The starting design was a nanobody modelled against a FaeA-like family protein from Budviciaceae, with its three binding loops (CDRs) gathered around a helical stretch of the target. All structures and changes in binding described here were predicted by computation, and none was confirmed by measurement.

Target sequence: MINNNKTGEKVTKGAMITEEILDTLIEQCAARYAMVKEKVSLSGDISDETLRLIGPTTNDIAEICVINVYQARYYLLKLMEEGRVLKTGVKKGYPLHWWLIGAEK

Starting binder: QWQLVESGGGLVQAGGSLRLSCTASGFTFRIPLMGWYRQTAGNEREWVAFISRGGRIRYADSVKGRFTISRDNAKNTVYLQMNSLKPEDTAVYYCATYTASNIFDPSWGQGTPVTVSS

Structure prediction before any mutation:
């Protein structure tokens, strides 16, 4: 309701989905980090091993944002191209896991 | 650079209620995620609840149904209504604020002690 820009410009459906995904990543990353406590050092780039333990999957993001998994993947990949998120590398039998990049940029 | 001001803690009988609040000042934007943690003597800080600026809410299982989190986005203020309090809810309660830049090191309030007597 109030989480959109009020500059008078039309907010596209894609921009709304992107903002929802980012807010969801903040929520999910904060919660999951709290669950693993101080055992995992996250003072920089996260290894694929760590990300597979604590990062939400594409399906997790899709469910929370109430979008289909193809939409979630599409927008998450765009965010990654923009330097906003990280993902795990491809590994057979394992889903992609996502993580929000800090304010380094 | 920003400040967190907490209030509402105190002593209460079991079965009673308290309402905590925490205002984050010094921000020019609505904080993406606000929440509450608590810490009991001899234990590490435990997550209690989160609320996003879009109104999505999550609770720890131990407080679900008894605690209600809410926020006033215009004031960057988060509230925790605690009902049906039990002695095991005795703790120092901390508010936490998260932005994209501090997910791993959120801003904390000074803590507000809550004691629930039997």
């Amino acid at each position: 309701m109030i989480n959109n820009n009020k500059t008078g410009e039309k907010v596209t459906k894609g921009a709304m989905i992107t903002e929802e995904i980012l807010d969801t990543l903040i929520e999910q990353c904060a919660a999951r980090y709290a669950m693993v406590k101080e055992k995992v050092s996250l003072s920089g780039d996260i290894s694929d091993e760590t990300l597979r333990l604590i990062g939400p999957t594409t399906n997790d993001i899709a469910e929370i944002c109430v979008i289909n998994v193809y939409q979630a993947r599409y927008y998450l990949l765009k965010l990654m191209e923009e330097g906003r998120v990280l993902k795990t590398g491809v590994k057979k039998g394992y889903p992609l896991h996502w993580w929000l990049i800090g304010a380094e940029k | 650079q920003w400040q967190l001001v907490e209030s509402g803690g105190g002593l209460v009988q079991a079965g009673g209620s308290l309402r905590l609040s925490c205002t984050a000042s010094g921000f020019t934007f609505r904080i993406p995620l606000m929440g509450w943690y608590r810490q009991t003597a001899g234990n590490e800080r435990e997550w209690v609840a989160f609320i996003s600026r879009g109104g999505r809410i999550r609770y720890a299982d131990s407080v679900k149904g008894r605690f209600t989190i809410s926020r006033d986005n215009a004031k960057n203020t988060v509230y925790l209504q605690m009902n049906s309090l039990k002695p095991e809810d005795t703790a120092v309660y901390y508010c936490a604020t998260y932005t994209a830049s501090n997910i791993f090191d959120p801003s904390w309030g000074q803590g507000t002690p809550v004691t629930v007597s039997s």

Residues are numbered sequentially along each chain, not by an antibody scheme. The binder's P32, L33, A100 and I103 surrounded target I26, while its F50 and Y98 lay against target A30. In CDR2, R53 and R56 formed salt bridges with target D23 and E20, respectively. In CDR3, F104 rested against target Y33, L42 and W99. This design was the first baseline, and each mutant was built from, and compared with, the best design so far.

With R58->K and I103->V together, predicted affinity rose greatly, and this mutant became the baseline. In CDR3, the smaller valine kept isoleucine's contacts with target I26 and C29 and added A30 and L100, suggesting a snugger nonpolar fit. In CDR2, position 58 went from grazing target Q28 to grazing A31 and M35. Binder S101 also gained a backbone hydrogen bond with target A103. Neither substitution was tested alone, so neither can take the credit.

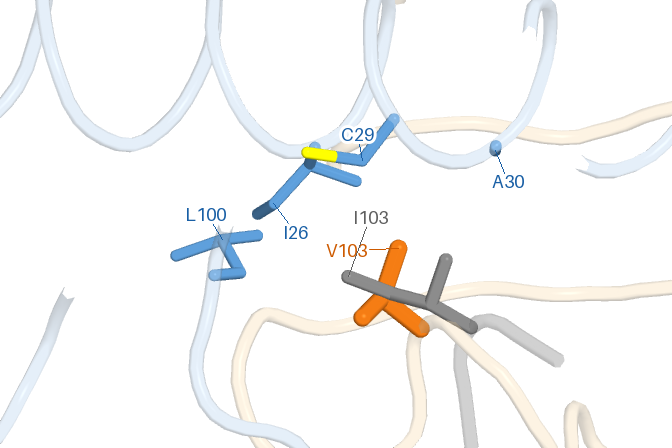
I103->V beside target I26, C29, A30 and L100, with the old side chain gray, the new one orange and target residues blue. In every panel, a dashed line is a polar contact in that particular model; a bond that most other predictions lack is treated as absent in the text.

In the model, S52->H left the binder far worse at binding the target. This CDR2 serine had hydrogen-bonded to target E27. Histidine bonded to the backbone of target D23 instead, while the binder's S101 and D105 lost their links to target A103 and K105. The ring may have been too bulky to fit without disturbing contacts elsewhere.

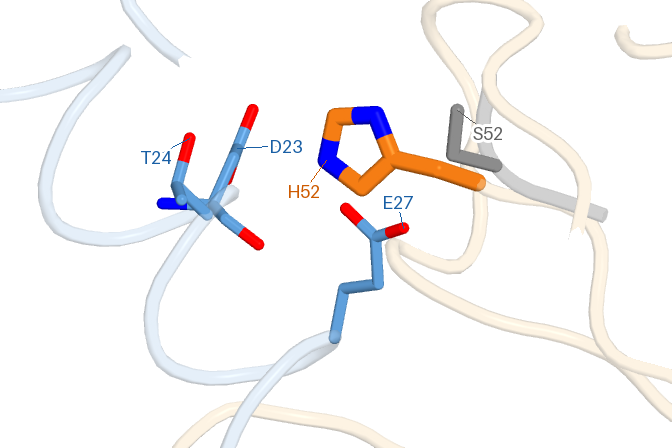
S52->H beside target D23, T24 and E27.

The A100->I mutant was predicted to bind more strongly than the baseline and replaced it. Alanine at this CDR3 position had touched only target I26, whereas isoleucine also reached target L100, plausibly burying more nonpolar surface. A few packing contacts were lost elsewhere, but binder R30 gained salt bridges with target E19 and D23.

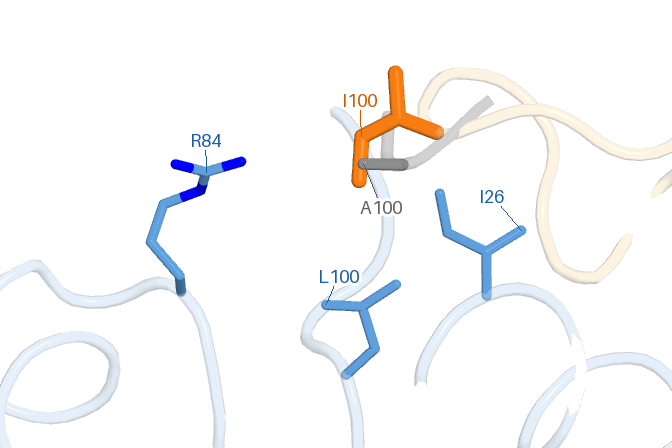
A100->I beside target I26, R84 and L100.

Carrying R30->Q and I100->L, the modelled complex appeared less stable than the baseline. Leucine retained the contacts with target I26 and L100, but the neutral glutamine in CDR1 found no lasting partner where arginine had paired with target E19 and D23. Lost charge pairing is a plausible cause, although the effects of the two substitutions cannot be separated.

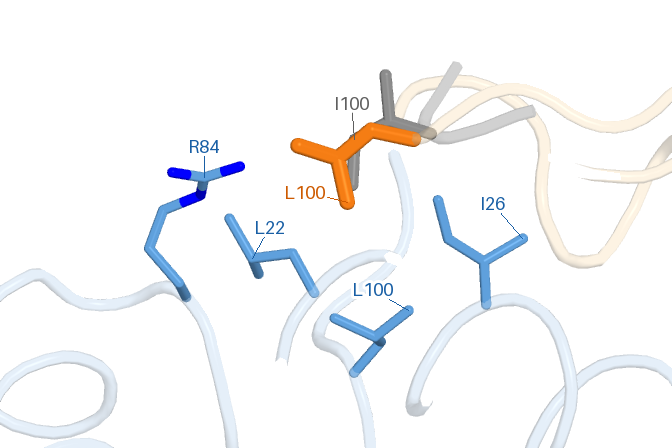
I100->L beside target L22, I26, R84 and L100.

With F50->P, predicted affinity fell sharply. The CDR2 phenylalanine had covered target A31 and A34, whose small side chains leave room for a broad ring. Proline made no consistent contact, and the binder's L33 and W47 lost packing too. Since proline lacks a backbone NH, it may also have unsettled the local fold.

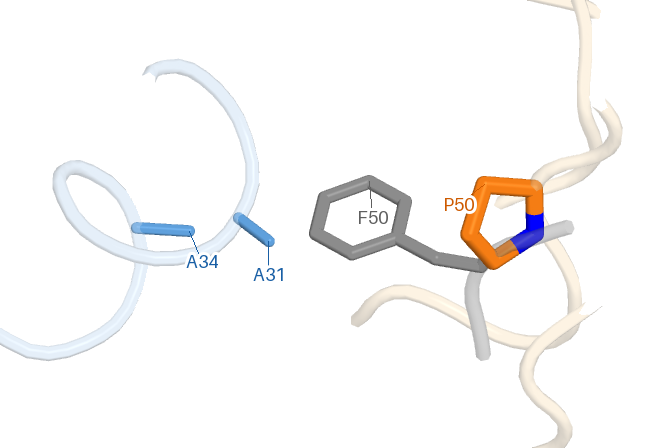
F50->P beside target A31 and A34.

R53->Y appeared, in the model, to make the nanobody a poorer binder. In this baseline the arginine only brushed target D23, and tyrosine held no contact at all. So small a change explains little, though a positive charge can attract an acidic surface without close contact.

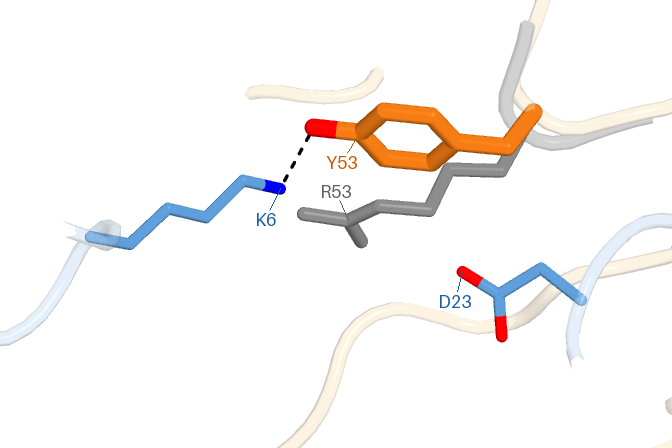
R53->Y with target K6 and D23.

The F104->P mutant was computed to bind less strongly than the baseline. Phenylalanine had nestled among target C29, Y33, L42 and W99, and proline reached only L42. This hydrophobic, partly aromatic patch probably needed a larger side chain to cover it.

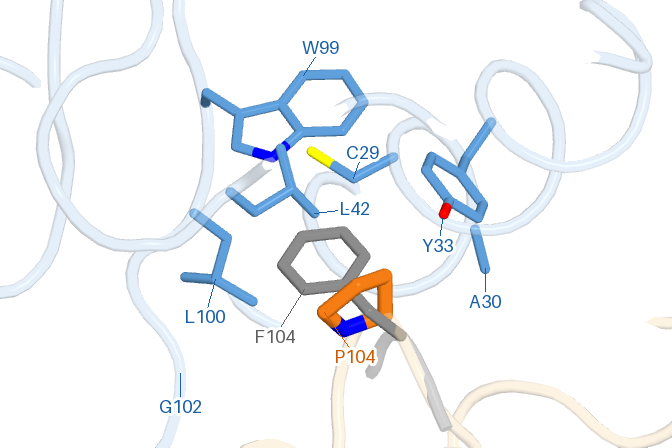
F104->P with target residues including C29, Y33, L42 and W99.

With L33->M in CDR1, the predicted complex looked less stable than the baseline. Methionine touched the same target residues as leucine, E27, A30 and A31, so the contacts do not explain the result. One possibility is that its more flexible chain cost more to hold in place.

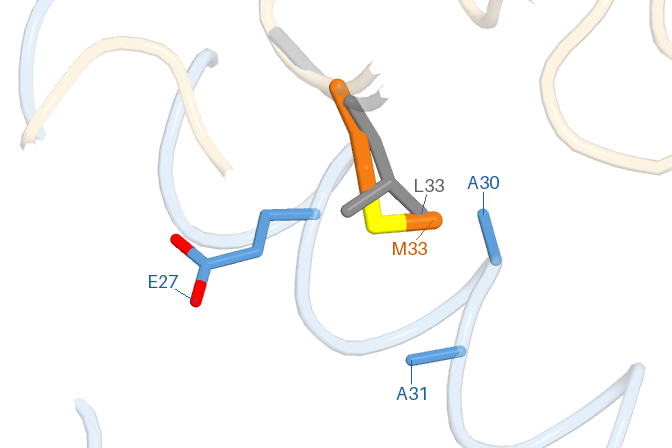
L33->M beside target E27, A30 and A31.

When R56->M and F104->I were combined, expected affinity dropped steeply. The mutant could not be placed reliably on the target, so its contacts are unknown. In the baseline, binder R56 had lain against target I64 and formed a salt bridge with E27, while binder F104 had covered the aromatic patch. Removing the charge, the ring or both could have been responsible.

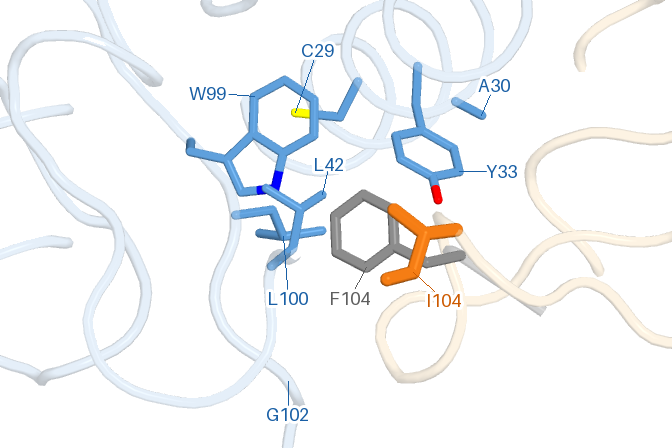
F104->I with target residues including C29, Y33, L42 and W99.

In the model, L33->V left the binder much less able to hold the target. Leucine had spanned target E27, A30 and A31, whereas the shorter valine met I26 and E27. The binder shifted, and its R30 lost both salt bridges, although R53 and R56 found new ones. Valine, which branches close to the backbone, apparently could not support the same seating.

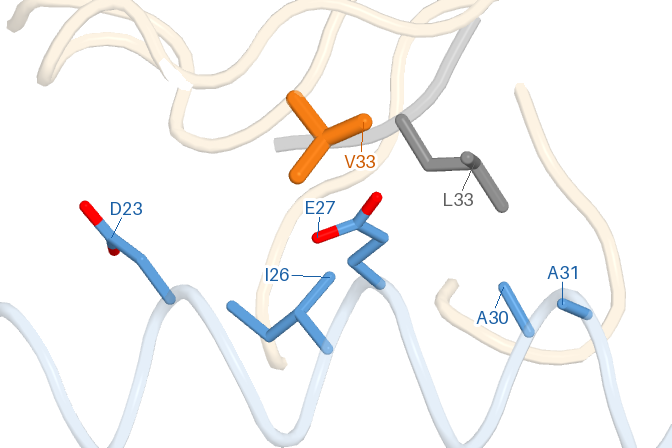
L33->V beside target D23, I26, E27, A30 and A31.

The Y98->S mutant was predicted to bind far more weakly than the baseline. The CDR3 tyrosine had pressed against target A30, while serine only skimmed I26 and A30, and the binder again moved. As at binder position 50, a large ring seemed to complement a small target alanine.

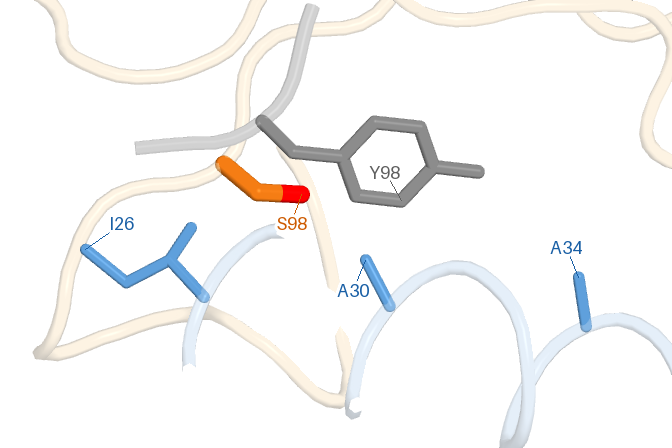
Y98->S beside target I26, A30 and A34.

Carrying S101->R, the modelled complex appeared more stable, and this mutant became the baseline. Serine at this CDR3 position had lightly touched target A103, and arginine lightly touched both A103 and E104. Attraction to the acidic E104 may have helped, but no salt bridge to it appeared, and such faint contacts leave the cause uncertain.

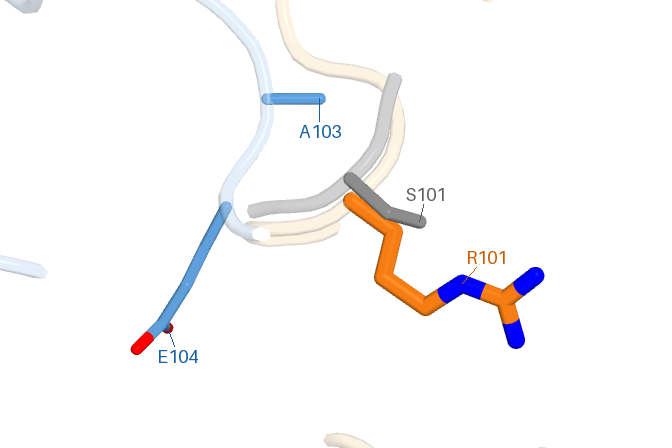
S101->R beside target A103 and E104.

With R30->K, predicted affinity decreased greatly. Lysine kept the positive charge but did not sustain arginine's salt bridges with target E19 and D23, and the binder's neighboring P32 and L33 lost contacts as well. Arginine's longer reach and forked tip may be what let it engage two acids a helical turn apart.

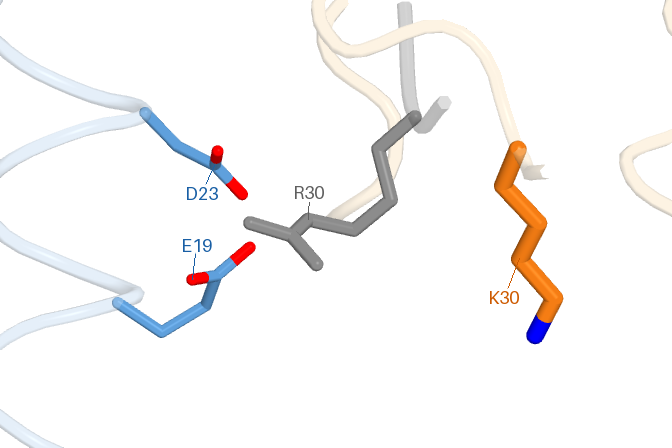
R30->K beside target E19 and D23.

R53->H left the modelled binder worse at binding the target. In this baseline, arginine formed salt bridges with target E20 and D23. Histidine, shorter and mostly uncharged at neutral pH, made no persistent contact. Together with the tyrosine result, this suggested a preference for a long, positive side chain here.

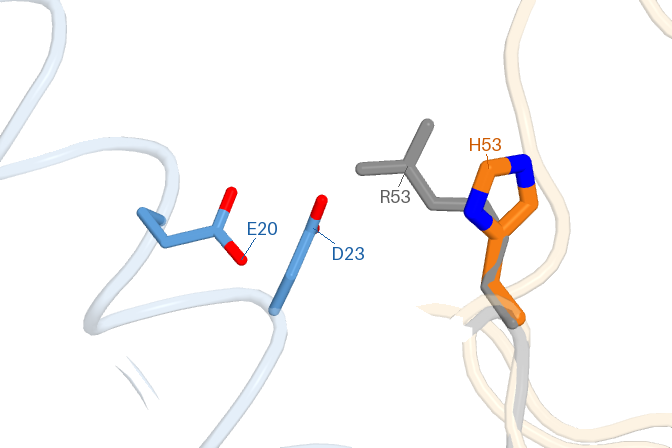
R53->H beside target E20 and D23.

The L33->R mutant was computed to bind far less strongly than the baseline. Leucine had fitted against target E27, A30 and A31, but with arginine no dependable binding arrangement emerged. Despite the nearby acid, a long, charged side chain was probably hard to accommodate against the two alanines.

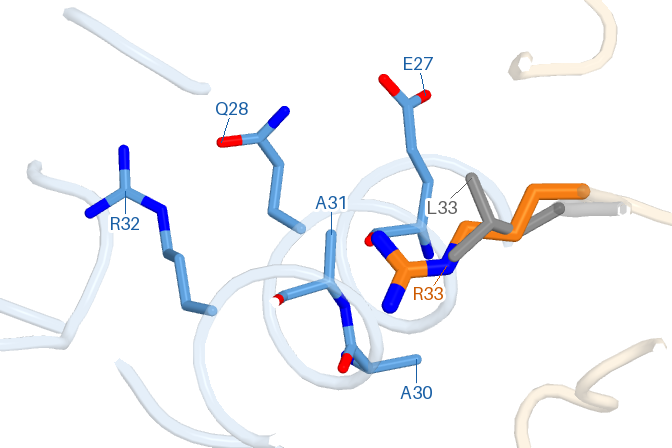
L33->R laid onto the earlier design's pose, with target E27, Q28, A30, A31 and R32.

Bearing L33->Y, the complex was predicted to be far less stable than the baseline. Its geometry was too uncertain to show what replaced leucine's contacts, though the rigid ring may have crowded the target helix. With methionine, valine and arginine also disfavored, this position seemed to select for leucine's particular size and shape.

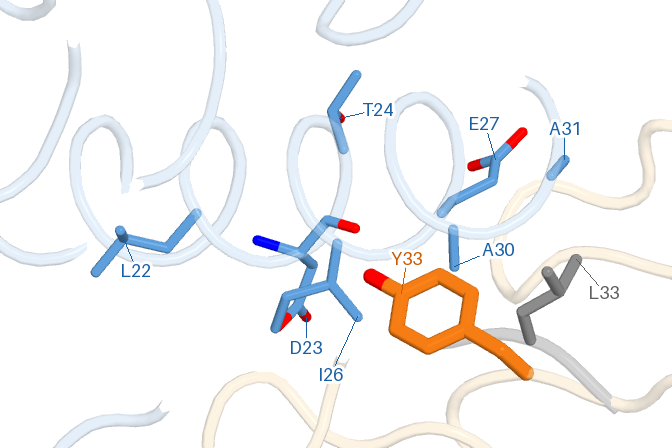
L33->Y laid onto the earlier design's pose, with target residues including I26, E27, A30 and A31.

After R30->N, expected affinity was much lower. The short, neutral asparagine lost the salt bridges to target E19 and D23, and the binder's P32 and L33 gave up contacts, as they had with lysine. Binder R53 picked up target E19, apparently without making up the loss.

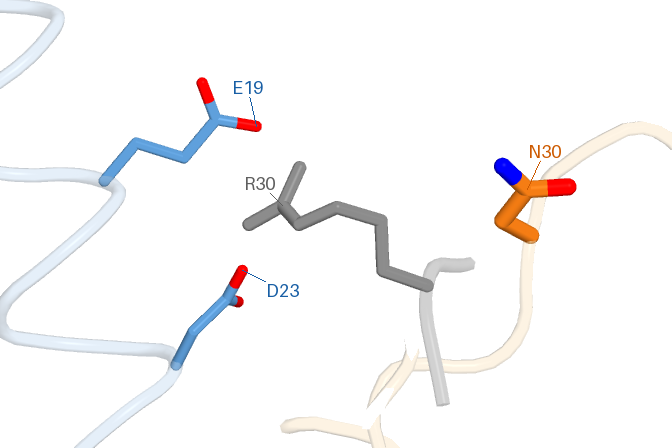
R30->N beside target E19 and D23.

In the model, P32->N made the nanobody a far poorer binder. Proline had sat against target D23 and I26, and the asparagine mutant had no trustworthy placement. Proline may have both supplied a nonpolar surface and stiffened CDR1, helping to position the binder's R30 and L33.

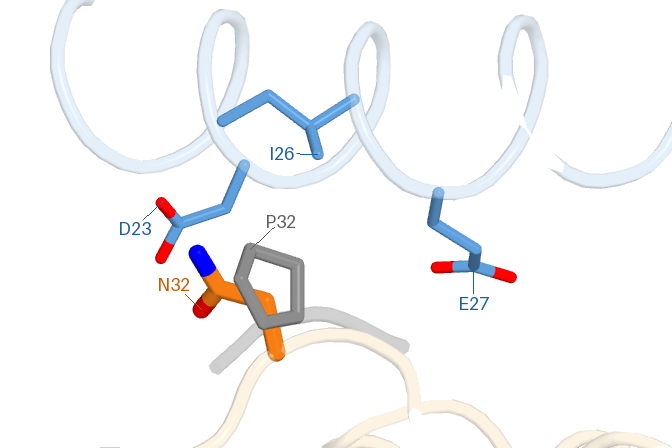
P32->N laid onto the earlier design's pose, with target D23, I26 and E27.

The best design overall carried R58->K, A100->I, S101->R and I103->V. It was predicted to bind far better than the starting design, and its interface was modelled with confidence.

Final binder: QWQLVESGGGLVQAGGSLRLSCTASGFTFRIPLMGWYRQTAGNEREWVAFISRGGRIKYADSVKGRFTISRDNAKNTVYLQMNSLKPEDTAVYYCATYTIRNVFDPSWGQGTPVTVSS

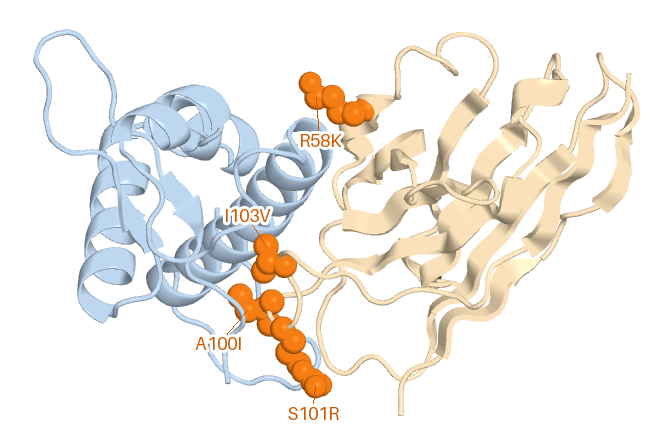
The whole final complex, with the target pale blue, the binder pale orange and the side chains that differ from the start as orange spheres.

For this target, the predictions favor positive charge facing its acidic E19, E20, D23 and E27, next to closely fitted nonpolar packing. On the binder, arginines at 30, 53 and 56 supply the charge. Even lysine did not substitute at 30, whereas R56 was never changed alone. Arginine is also favored at 101, near target E104.

For packing, the predictions favor binder P32 and L33 against the helix, a small serine at 52, and aromatic rings at 50 and 98 over the target's alanines and at 104 beside target Y33 and W99. Branched nonpolar side chains suit the area around target I26, with isoleucine at binder position 100 and valine at 103, although the valine was only introduced together with K58. The changes to avoid, by these predictions, are neutralizing the interface arginines, shrinking the aromatic rings, adding bulk at 52, and replacing P32 or L33, even when the replacement for leucine looks conservative.